# Shaping a nanobody against an anti-sigma-factor antagonist

The target is an anti-sigma-factor antagonist from Alphaproteobacteria: MKYRFDERGDTLYVNVSDVLTFEDHEVFNPVIQEIEDGPAANVVVDLQELKTVDSAGIGLLLLANDRAKKKGKSFKISNLQGHVAVVAELFKFDQLVDVIN

The starting binder is a nanobody (VHH): QWQLVESGGGLVQAGGSLRLSCTASGFSIANFALGWYRQTAGNEREWVAFITSRLNLYYADSVEGRFTISRDNAKNTVYLQMNSLKPEDTAVYYCAALRLNRRTNRVDEYWGQGTPVTVSS

In silico complex, binder last:
């Protein structure tokens, strides 16, 4: 898993790429920390470059959403497509997290 | 034992059309998301199109508007209608069926053996 931050105004954009699986738990911790404790009021996690995800990867995204909500921040997922969208739909991810087109 | 079998691949001229079929045996596709991937030599397998059990449709940008995925649960079959084919569409096309295993909370993935498609210029 690779990531990149891009902060524009009050919004933190998190670009997640490659794969997001159980093995990425430690690599994802800085992303959770920035979402939770960073200055942005709005968070958008962009999945355009993410090729695959497993159940643990879905769990990490749900954790990020929960942590943002606990700090009163908006949290959205963008560019949910392909294999990632299908796995997310199997877990009913769109009923748990705000997904934008 | 479960199996996915693709058919309908072959050689076609650019601008032409092909219809791929994938039939499951040993399990019902009704609760599966179904999709097509493709792979060229030396590259990773890439996603092409999906249709979920709720009939949500997903297409890769490179094929949207040209390819149509559909399913027929009564025939246990998923289809890929490929129109306006380009040489870049040359690949081995794989059928896949995905579902959530509620016991393990993992995604079960079933894969076919692939059907080659060659688009000549």
């Amino acid at each position: 898993m690779k990531y990149r931050f891009d902060e524009r105004g009050d919004t933190l954009y998190v670009n997640v790429s490659d794969v997001l699986t159980f093995e990425d738990h430690e690599v994802f911790n800085p992303v959770i920390q920035e979402i939770e404790d960073g200055p942005a009021a709005n968070v958008v996690v962009d999945l355009q470059e993410l090729k695959t995800v497993d159940s643990a990867g879905i769990g990490l995204l749900l954790l990020a959403n929960d942590r943002a909500k606990k700090k009163g921040k908006s949290f959205k997922i963008s560019n949910l497509q392909g294999h990632v969208a299908v796995v997310a739909e199997l877990f009913k991810f769109d009923q748990l997290v705000d997904v934008i087109n | 034992q479960w199996q996915l079998v693709e058919s309908g691949g072959g050689l076609v001229q650019a601008g032409g059309s092909l219809r791929l079929s994938c039939t499951a045996s040993g399990f019902s596709i009704a609760n599966f998301a179904l999709g097509w991937y493709r792979q060229t030599a030396g590259n990773e397998r890439e996603w092409v199109a999906f249709i979920t059990s709720r009939l949500n449709l997903y297409y890769a940008d490179s094929v949207e508007g040209r390819f149509t995925i559909s399913r027929d649960n009564a025939k246990n079959t998923v289809y890929l209608q490929m129109n306006s084919l380009k040489p870049e569409d040359t690949a081995v096309y794989y059928c896949a069926a995905l579902r959530l295993n509620r016991r393990t909370n993992r995604v079960d993935e079933y894969w076919g053996q692939g059907t080659p498609v060659t688009v000549s210029s």

The site centers on a helical stretch of the target, where nonpolar A85, V86, L90 and F91 lie alongside H83 and acidic E89. The binder's framework residues Y37 and W47 meet target H83 and G82, respectively. In its CDR2 loop, F50 rests against target H83 and V86, while T52, R54, N56 and Y58 surround target E89. From CDR3, L100 and V107 cover target L90 and F91.

Numbering runs sequentially along each chain rather than by an antibody scheme, and residues are the binder's unless marked as the target's. All structures and changes in binding described here are computational predictions, not experimental observations. Each variant is built from and compared with the working design, the best one so far.

## CDR2 and CDR3 along the helix

Variant 1 makes the CDR2 replacements F50I+S53E, and its predicted affinity is much higher. Isoleucine keeps the phenylalanine's contacts with target H83 and V86 and adds target G82. E53 grazes target L90, where serine had no steady partner. Nearby, R54 moves its salt bridge from target E89 to target D94 and gains a hydrogen bond to the backbone of target E89. A smaller aliphatic side chain may seat the loop better, but the two replacements cannot be judged separately. Both enter the working design.

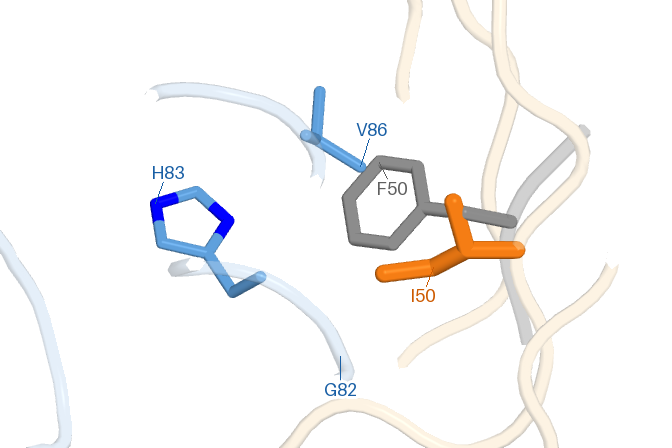
F50I beside target G82, H83 and V86, with the old side chain gray, the new one orange and target residues blue. Only one of the repeated predictions is pictured each time, with dashes for its possible hydrogen bonds; the text goes by what most predictions agree on, which may be fewer bonds.

Variant 2, L98Y+R99N in CDR3, is strongly disfavored by the calculation. L98 lies against target V86; tyrosine keeps that contact and adds packing and a hydrogen bond with target H83. Position 99 only brushes target L90 with either side chain. Although Y58 loses its contact with target G82, the contacts do not explain so large a drop. The working design stays as it is.

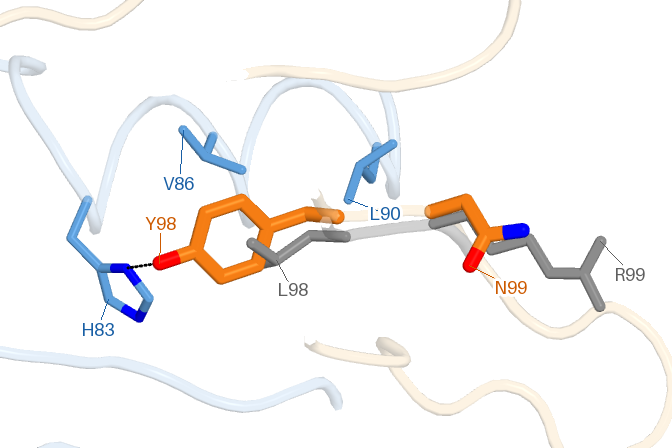
L98Y+R99N with target H83, V86 and L90.

With T52S+N105W, variant 3 has higher predicted affinity. In CDR2, serine preserves threonine's hydrogen bond to target E89 but, lacking the methyl group, no longer packs against it. In CDR3, the working design's N105 only skims target S55 and F91, whereas tryptophan makes a backbone hydrogen bond with the former and leans on the latter. Y58 also gains contact with target V86 as L98 loses it. Relief of crowding, added nonpolar burial or both could be responsible. The pair is carried forward alongside F50I+S53E.

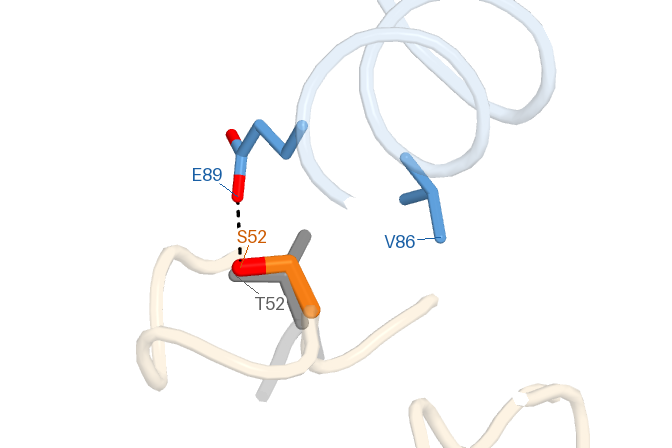
T52S next to target V86 and E89.

## The surroundings of target E89

Variant 4 restores two starting residues through I50F+S52T, and predicted affinity is much lower. Phenylalanine touches target G82, H83 and V86 just as isoleucine does, and threonine adds packing to the hydrogen bond with target E89. However, Y37 and W47 stop packing against target H83, and E53 leaves target L90. The larger side chains may keep their own contacts at their neighbors' expense. I50 and S52 are retained.

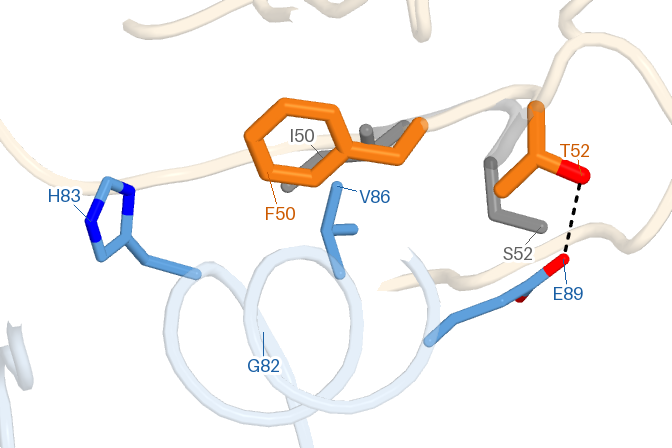
I50F+S52T with target G82, H83, V86 and E89.

The calculation strongly disfavors variant 5, S52T+N56R. Threonine again keeps the hydrogen bond to target E89 and packs against it. Arginine gives up the bond N56 makes to that glutamate and has only glancing contact with target E89 and D94. Y58 loses its hydrogen bond to the glutamate too. A positive charge near acidic residues seems no guarantee against the loss of well-placed bonds, and the pair is discarded.

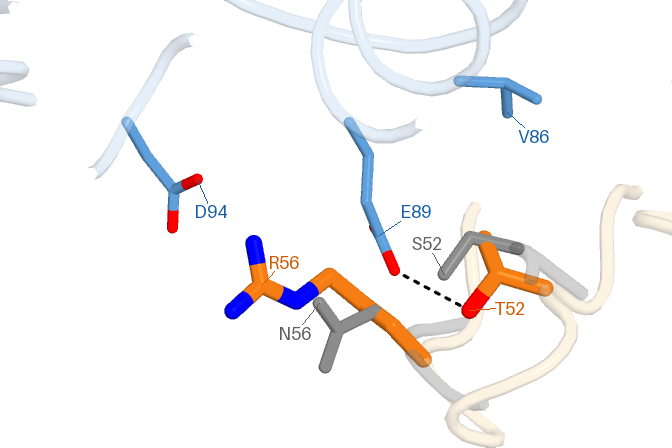
S52T+N56R near target V86, E89 and D94.

Variant 6 carries R54Y+W105S and has much lower predicted affinity. No reliable binding arrangement emerges, so only the old contacts can be interpreted. R54 bonds to the backbone of target E89, lies along target E89 and Q95, and pairs with target D94, a salt bridge that tyrosine cannot form. Serine lacks the ring with which W105 covers target F91. Either loss could matter, and neither replacement is kept.

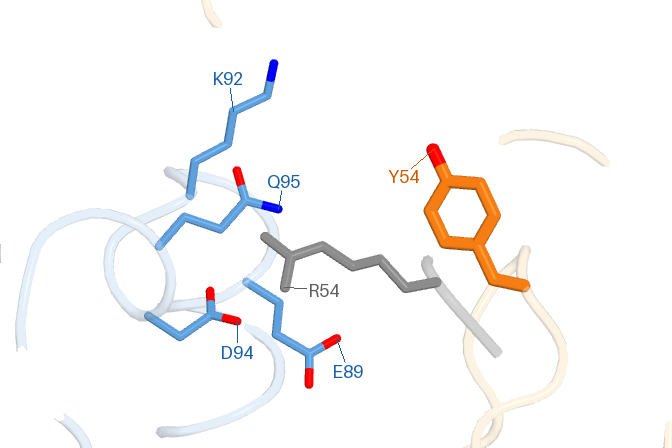
R54Y overlaid on the working design's pose, with target E89, K92, D94 and Q95.

## The flanks at target F91 and G82

For variant 7, R102E+W105N in CDR3, predicted affinity is essentially unchanged. Position 102 has no steady target contact with either charge. Asparagine keeps the backbone hydrogen bond with target S55 but loses tryptophan's packing against target F91. This suggests that the large ring is dispensable, although the two replacements might offset each other. The working design keeps R102 and W105.

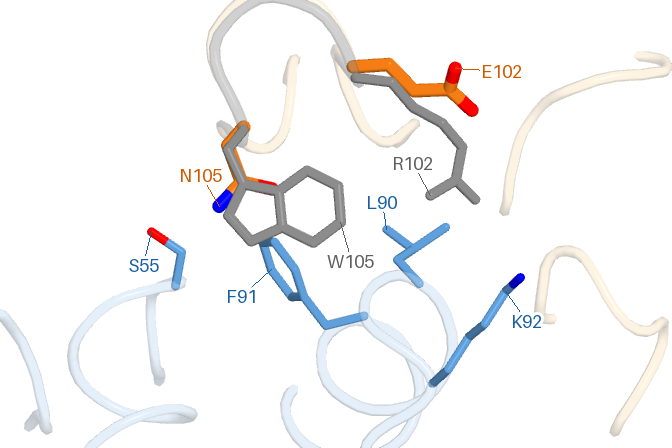
R102E+W105N with target S55, L90, F91 and K92.

Variant 8 combines Y58H+L98W and is strongly disfavored by the calculation. Its position on the target is uncertain. In the working design, Y58 spreads across target Q81, G82, A85, V86 and E89 and hydrogen bonds to that glutamate, while L98 only grazes target H83 and L90. Histidine may cover too little of the patch, or tryptophan may be too bulky beside the helix. Both are set aside.

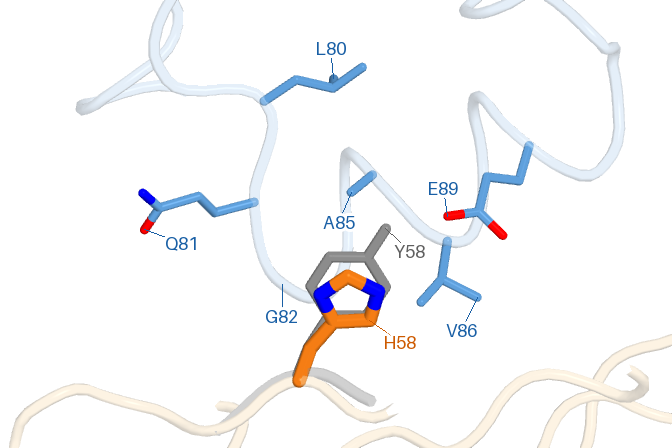
Y58H placed on the working design's pose, with target L80, Q81, G82, A85, V86 and E89.

Predicted affinity is lower for variant 9, I50H+Y58S. Histidine retains contact with target V86 and forms a hydrogen bond to target E89, but releases target G82 and H83. Serine holds none of the tyrosine's contacts, and S52 loses its own bond to target E89. The new polar interaction apparently cannot repay these losses, so the working design stands.

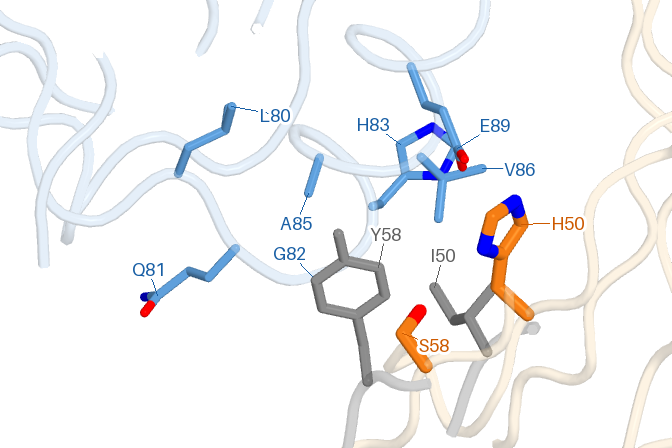
I50H+Y58S among target Q81, G82, H83, A85, V86 and E89.

Variant 10 introduces L100I+R102V into CDR3, and the calculation disfavors it by a wide margin. The complex cannot be modelled with confidence. L100 normally sits against target L90 and F91, whereas R102 has no stable partner. Both new side chains branch close to the backbone, which could alter the loop's shape or its fit to this nonpolar patch. Neither is adopted.

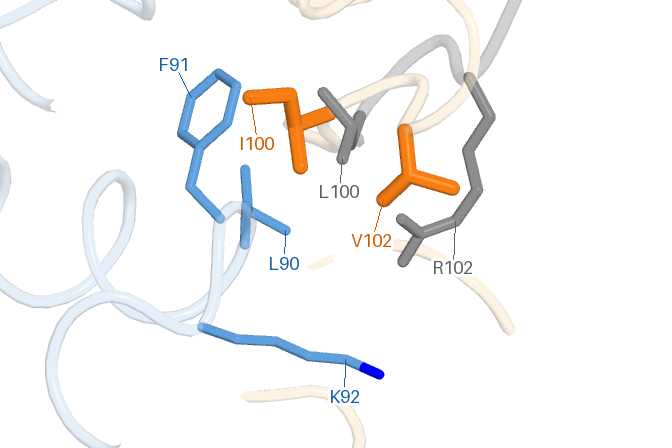
L100I+R102V superimposed on the working design's pose, with target L90, F91 and K92.

Variant 11, I50L+Y58W, leaves predicted affinity about level. Leucine meets target G82, H83 and V86 as isoleucine does. Tryptophan covers target Q81, G82, A85 and V86 but lacks tyrosine's packing and hydrogen bond with target E89, which gains a salt bridge from R54. Preserving an aliphatic group at 50 and a large aromatic ring at 58 appears to preserve the fit. With no clear gain, I50 and Y58 remain.

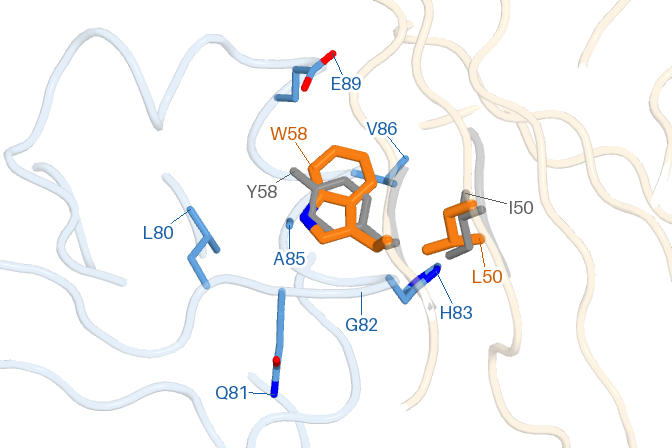
I50L+Y58W beside target Q81, G82, H83, A85, V86 and E89.

## The helix face around target V86 and L90

In variant 12, I50F+W105N, predicted affinity is far lower. Phenylalanine here abandons target G82 and H83 and lies against target V86, E89 and L90. Y37, E53 and R54 each lose packing contacts. N105 retains the backbone bond with target S55 without covering target F91. Since W105N is tolerated in variant 7, a poor fit of the ring at 50 is plausible, though it is not tested alone. The pair is dropped.

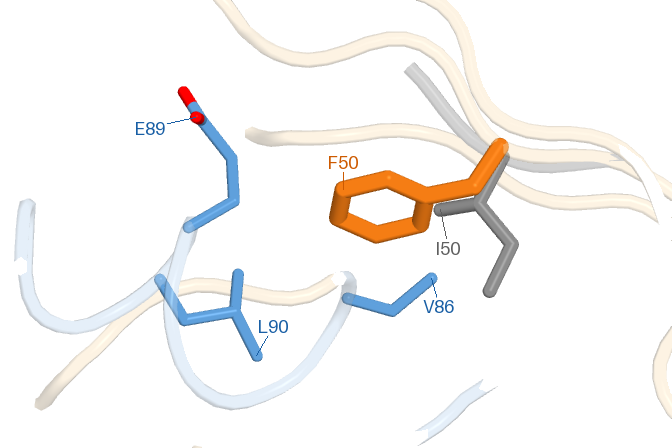
I50F with target V86, E89 and L90, the earlier binder laid onto the variant's pose.

Variant 13 pairs I50F+N56R and is disfavored by the calculation. The binder shifts on the target, and phenylalanine again trades target G82 and H83 for target E89 and L90. In place of asparagine's hydrogen bond, R56 now forms salt bridges with target E89 and D94. These may offer some compensation, but Y37, E53 and R54 lose packing as before. The working design is unchanged.

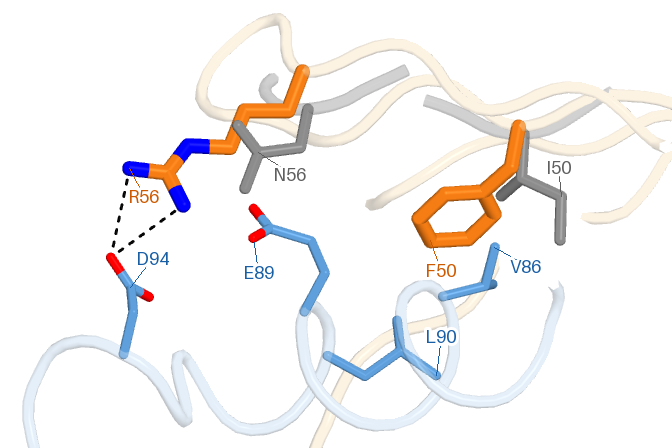
I50F+N56R with target V86, E89, L90 and D94, the earlier binder laid onto the variant's pose.

The replacements I50N+N56F give variant 14 a much lower predicted affinity. N50 holds target V86 but loses target G82 and H83. F56 scarcely reaches target E89, and its ring has no donor to replace asparagine's hydrogen bond. The likely problem is mismatched chemistry: an amide sits where a hydrocarbon packed, and a hydrocarbon faces a carboxylate. Neither replacement is carried forward.

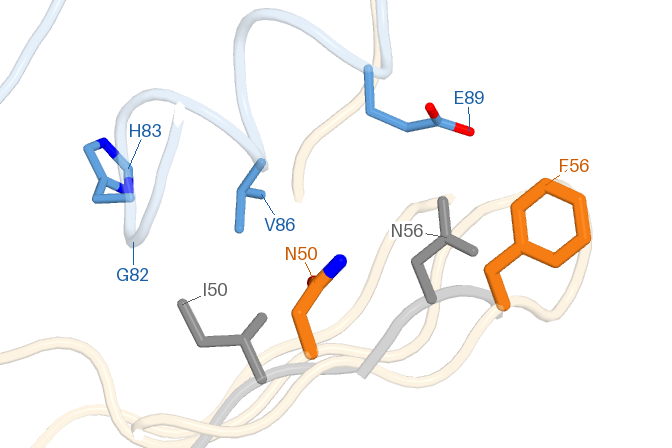
I50N+N56F near target G82, H83, V86 and E89.

Variant 15, A33W+R99F, alters CDR1 and CDR3 and is heavily disfavored by the calculation. The original A33 and R99 make only marginal contact with target V86 and L90, respectively, and the variant has no dependable modelled position. Light contact need not mean there is room for a large ring, but crowding remains a conjecture. A33 and R99 stay.

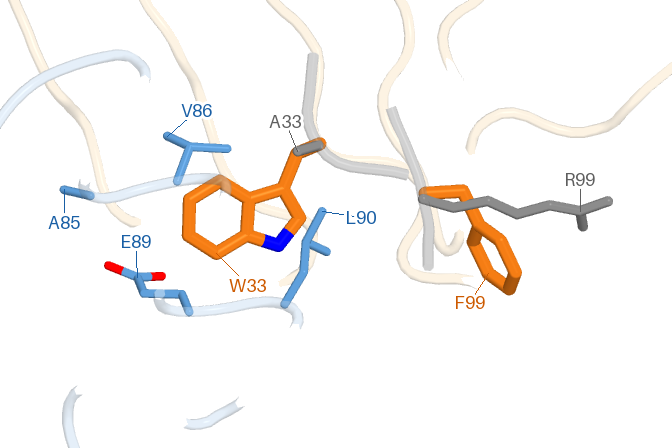
A33W+R99F overlaid on the working design's pose, with target A85, V86, E89 and L90.

Predicted affinity is far lower with Y58S+W105Y, variant 16. Its contacts cannot be assigned reliably. Serine is probably too short to reproduce the broad coverage and the bond to target E89 that Y58 provides, as variant 9 also suggests. Whether tyrosine can stand in for W105 against target F91 is unresolved. The pair is not retained.

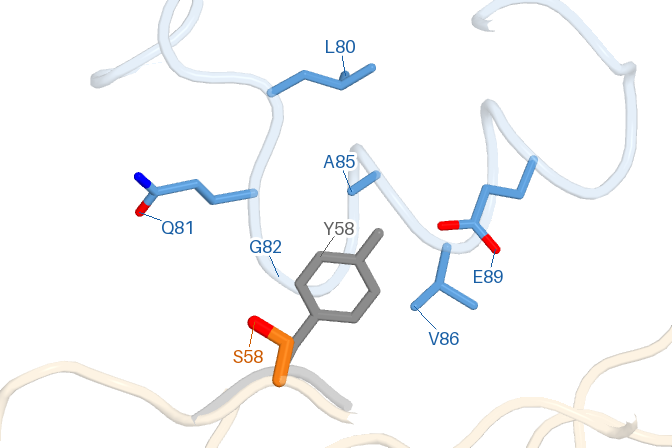
Y58S placed on the working design's pose, with target L80, Q81, G82, A85, V86 and E89.

The calculation disfavors variant 17, N56H+V107M. Histidine preserves the hydrogen bond to target E89 and adds packing against it. In CDR3, valine touches target L90 and F91, whereas the longer methionine touches target V87 and L90. Losing the aromatic partner or immobilizing a flexible chain may be costly, though histidine's extra bulk could also contribute. The working design keeps N56 and V107.

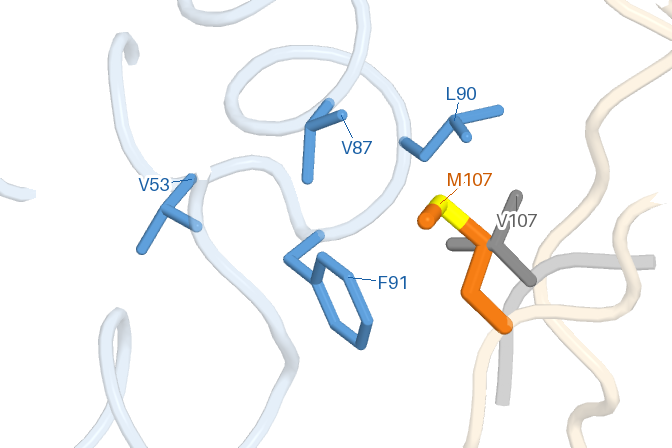
V107M among target V53, V87, L90 and F91.

Variant 18 makes R54K+L98A, and its predicted affinity is much lower. No trustworthy arrangement of the complex is found. Lysine keeps the positive charge but lacks arginine's flat, branched set of hydrogen bond donors, which may be needed to engage target D94 and the target E89 backbone together. Alanine removes most of a side chain that, despite only brushing target H83 and L90, could support CDR3. Both are rejected.

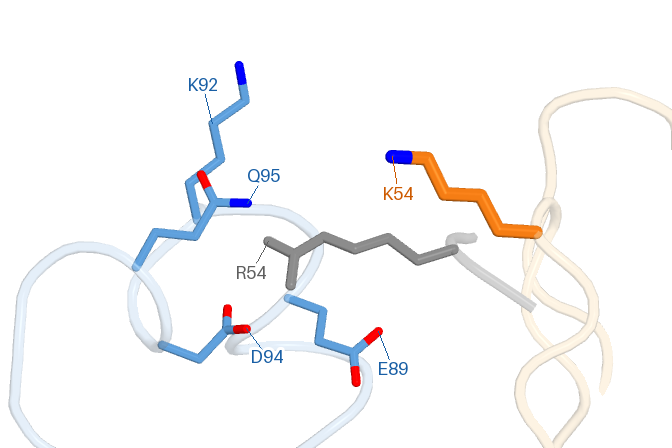
R54K superimposed on the working design's pose, with target E89, K92, D94 and Q95.

## The interface as a whole

The best design overall is variant 3, which carries F50I+T52S+S53E+N105W and has much higher predicted affinity than the starting nanobody. Its interface is modelled with confidence.

Its sequence is: QWQLVESGGGLVQAGGSLRLSCTASGFSIANFALGWYRQTAGNEREWVAIISERLNLYYADSVEGRFTISRDNAKNTVYLQMNSLKPEDTAVYYCAALRLNRRTWRVDEYWGQGTPVTVSS

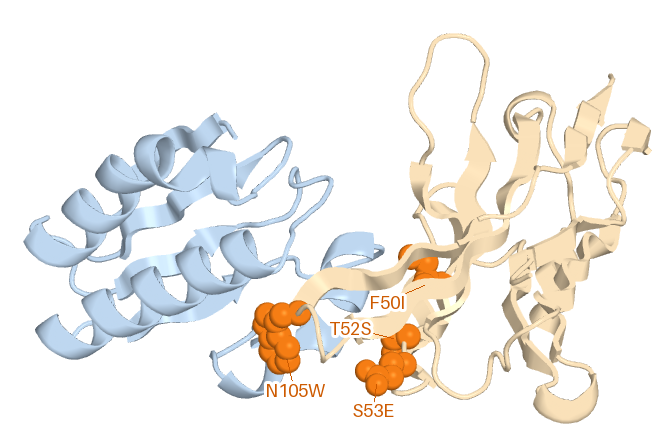
The final complex, with the target pale blue, the binder pale orange and side chains that differ from the start shown as orange spheres.

Because the replacements come in pairs, preferences at single positions are inferences. Over target G82, H83 and V86, the predictions favor a medium-sized aliphatic side chain at binder position 50, either isoleucine or leucine, with framework Y37 and W47 packed against target H83. Beside it they favor a large aromatic residue at 58, tyrosine or tryptophan.

Around target E89, the favored arrangement uses small hydrogen-bonding side chains, S52 and N56, together with R54 linking that glutamate's backbone to target D94. Target L90 and F91 are best covered by the nonpolar L100 and V107. E53 and W105 add contacts to this patch, although asparagine at 105 is tolerated in combination with R102E.

The predictions argue against phenylalanine or polar residues at 50, smaller residues at 58, bulkier ones at 56, and large rings introduced at 33, 98 or 99. Even conservative replacements at 54 and 100 warrant caution. Overall, they favor side chains that let the whole interface stay seated over those that gain a contact while displacing their neighbors.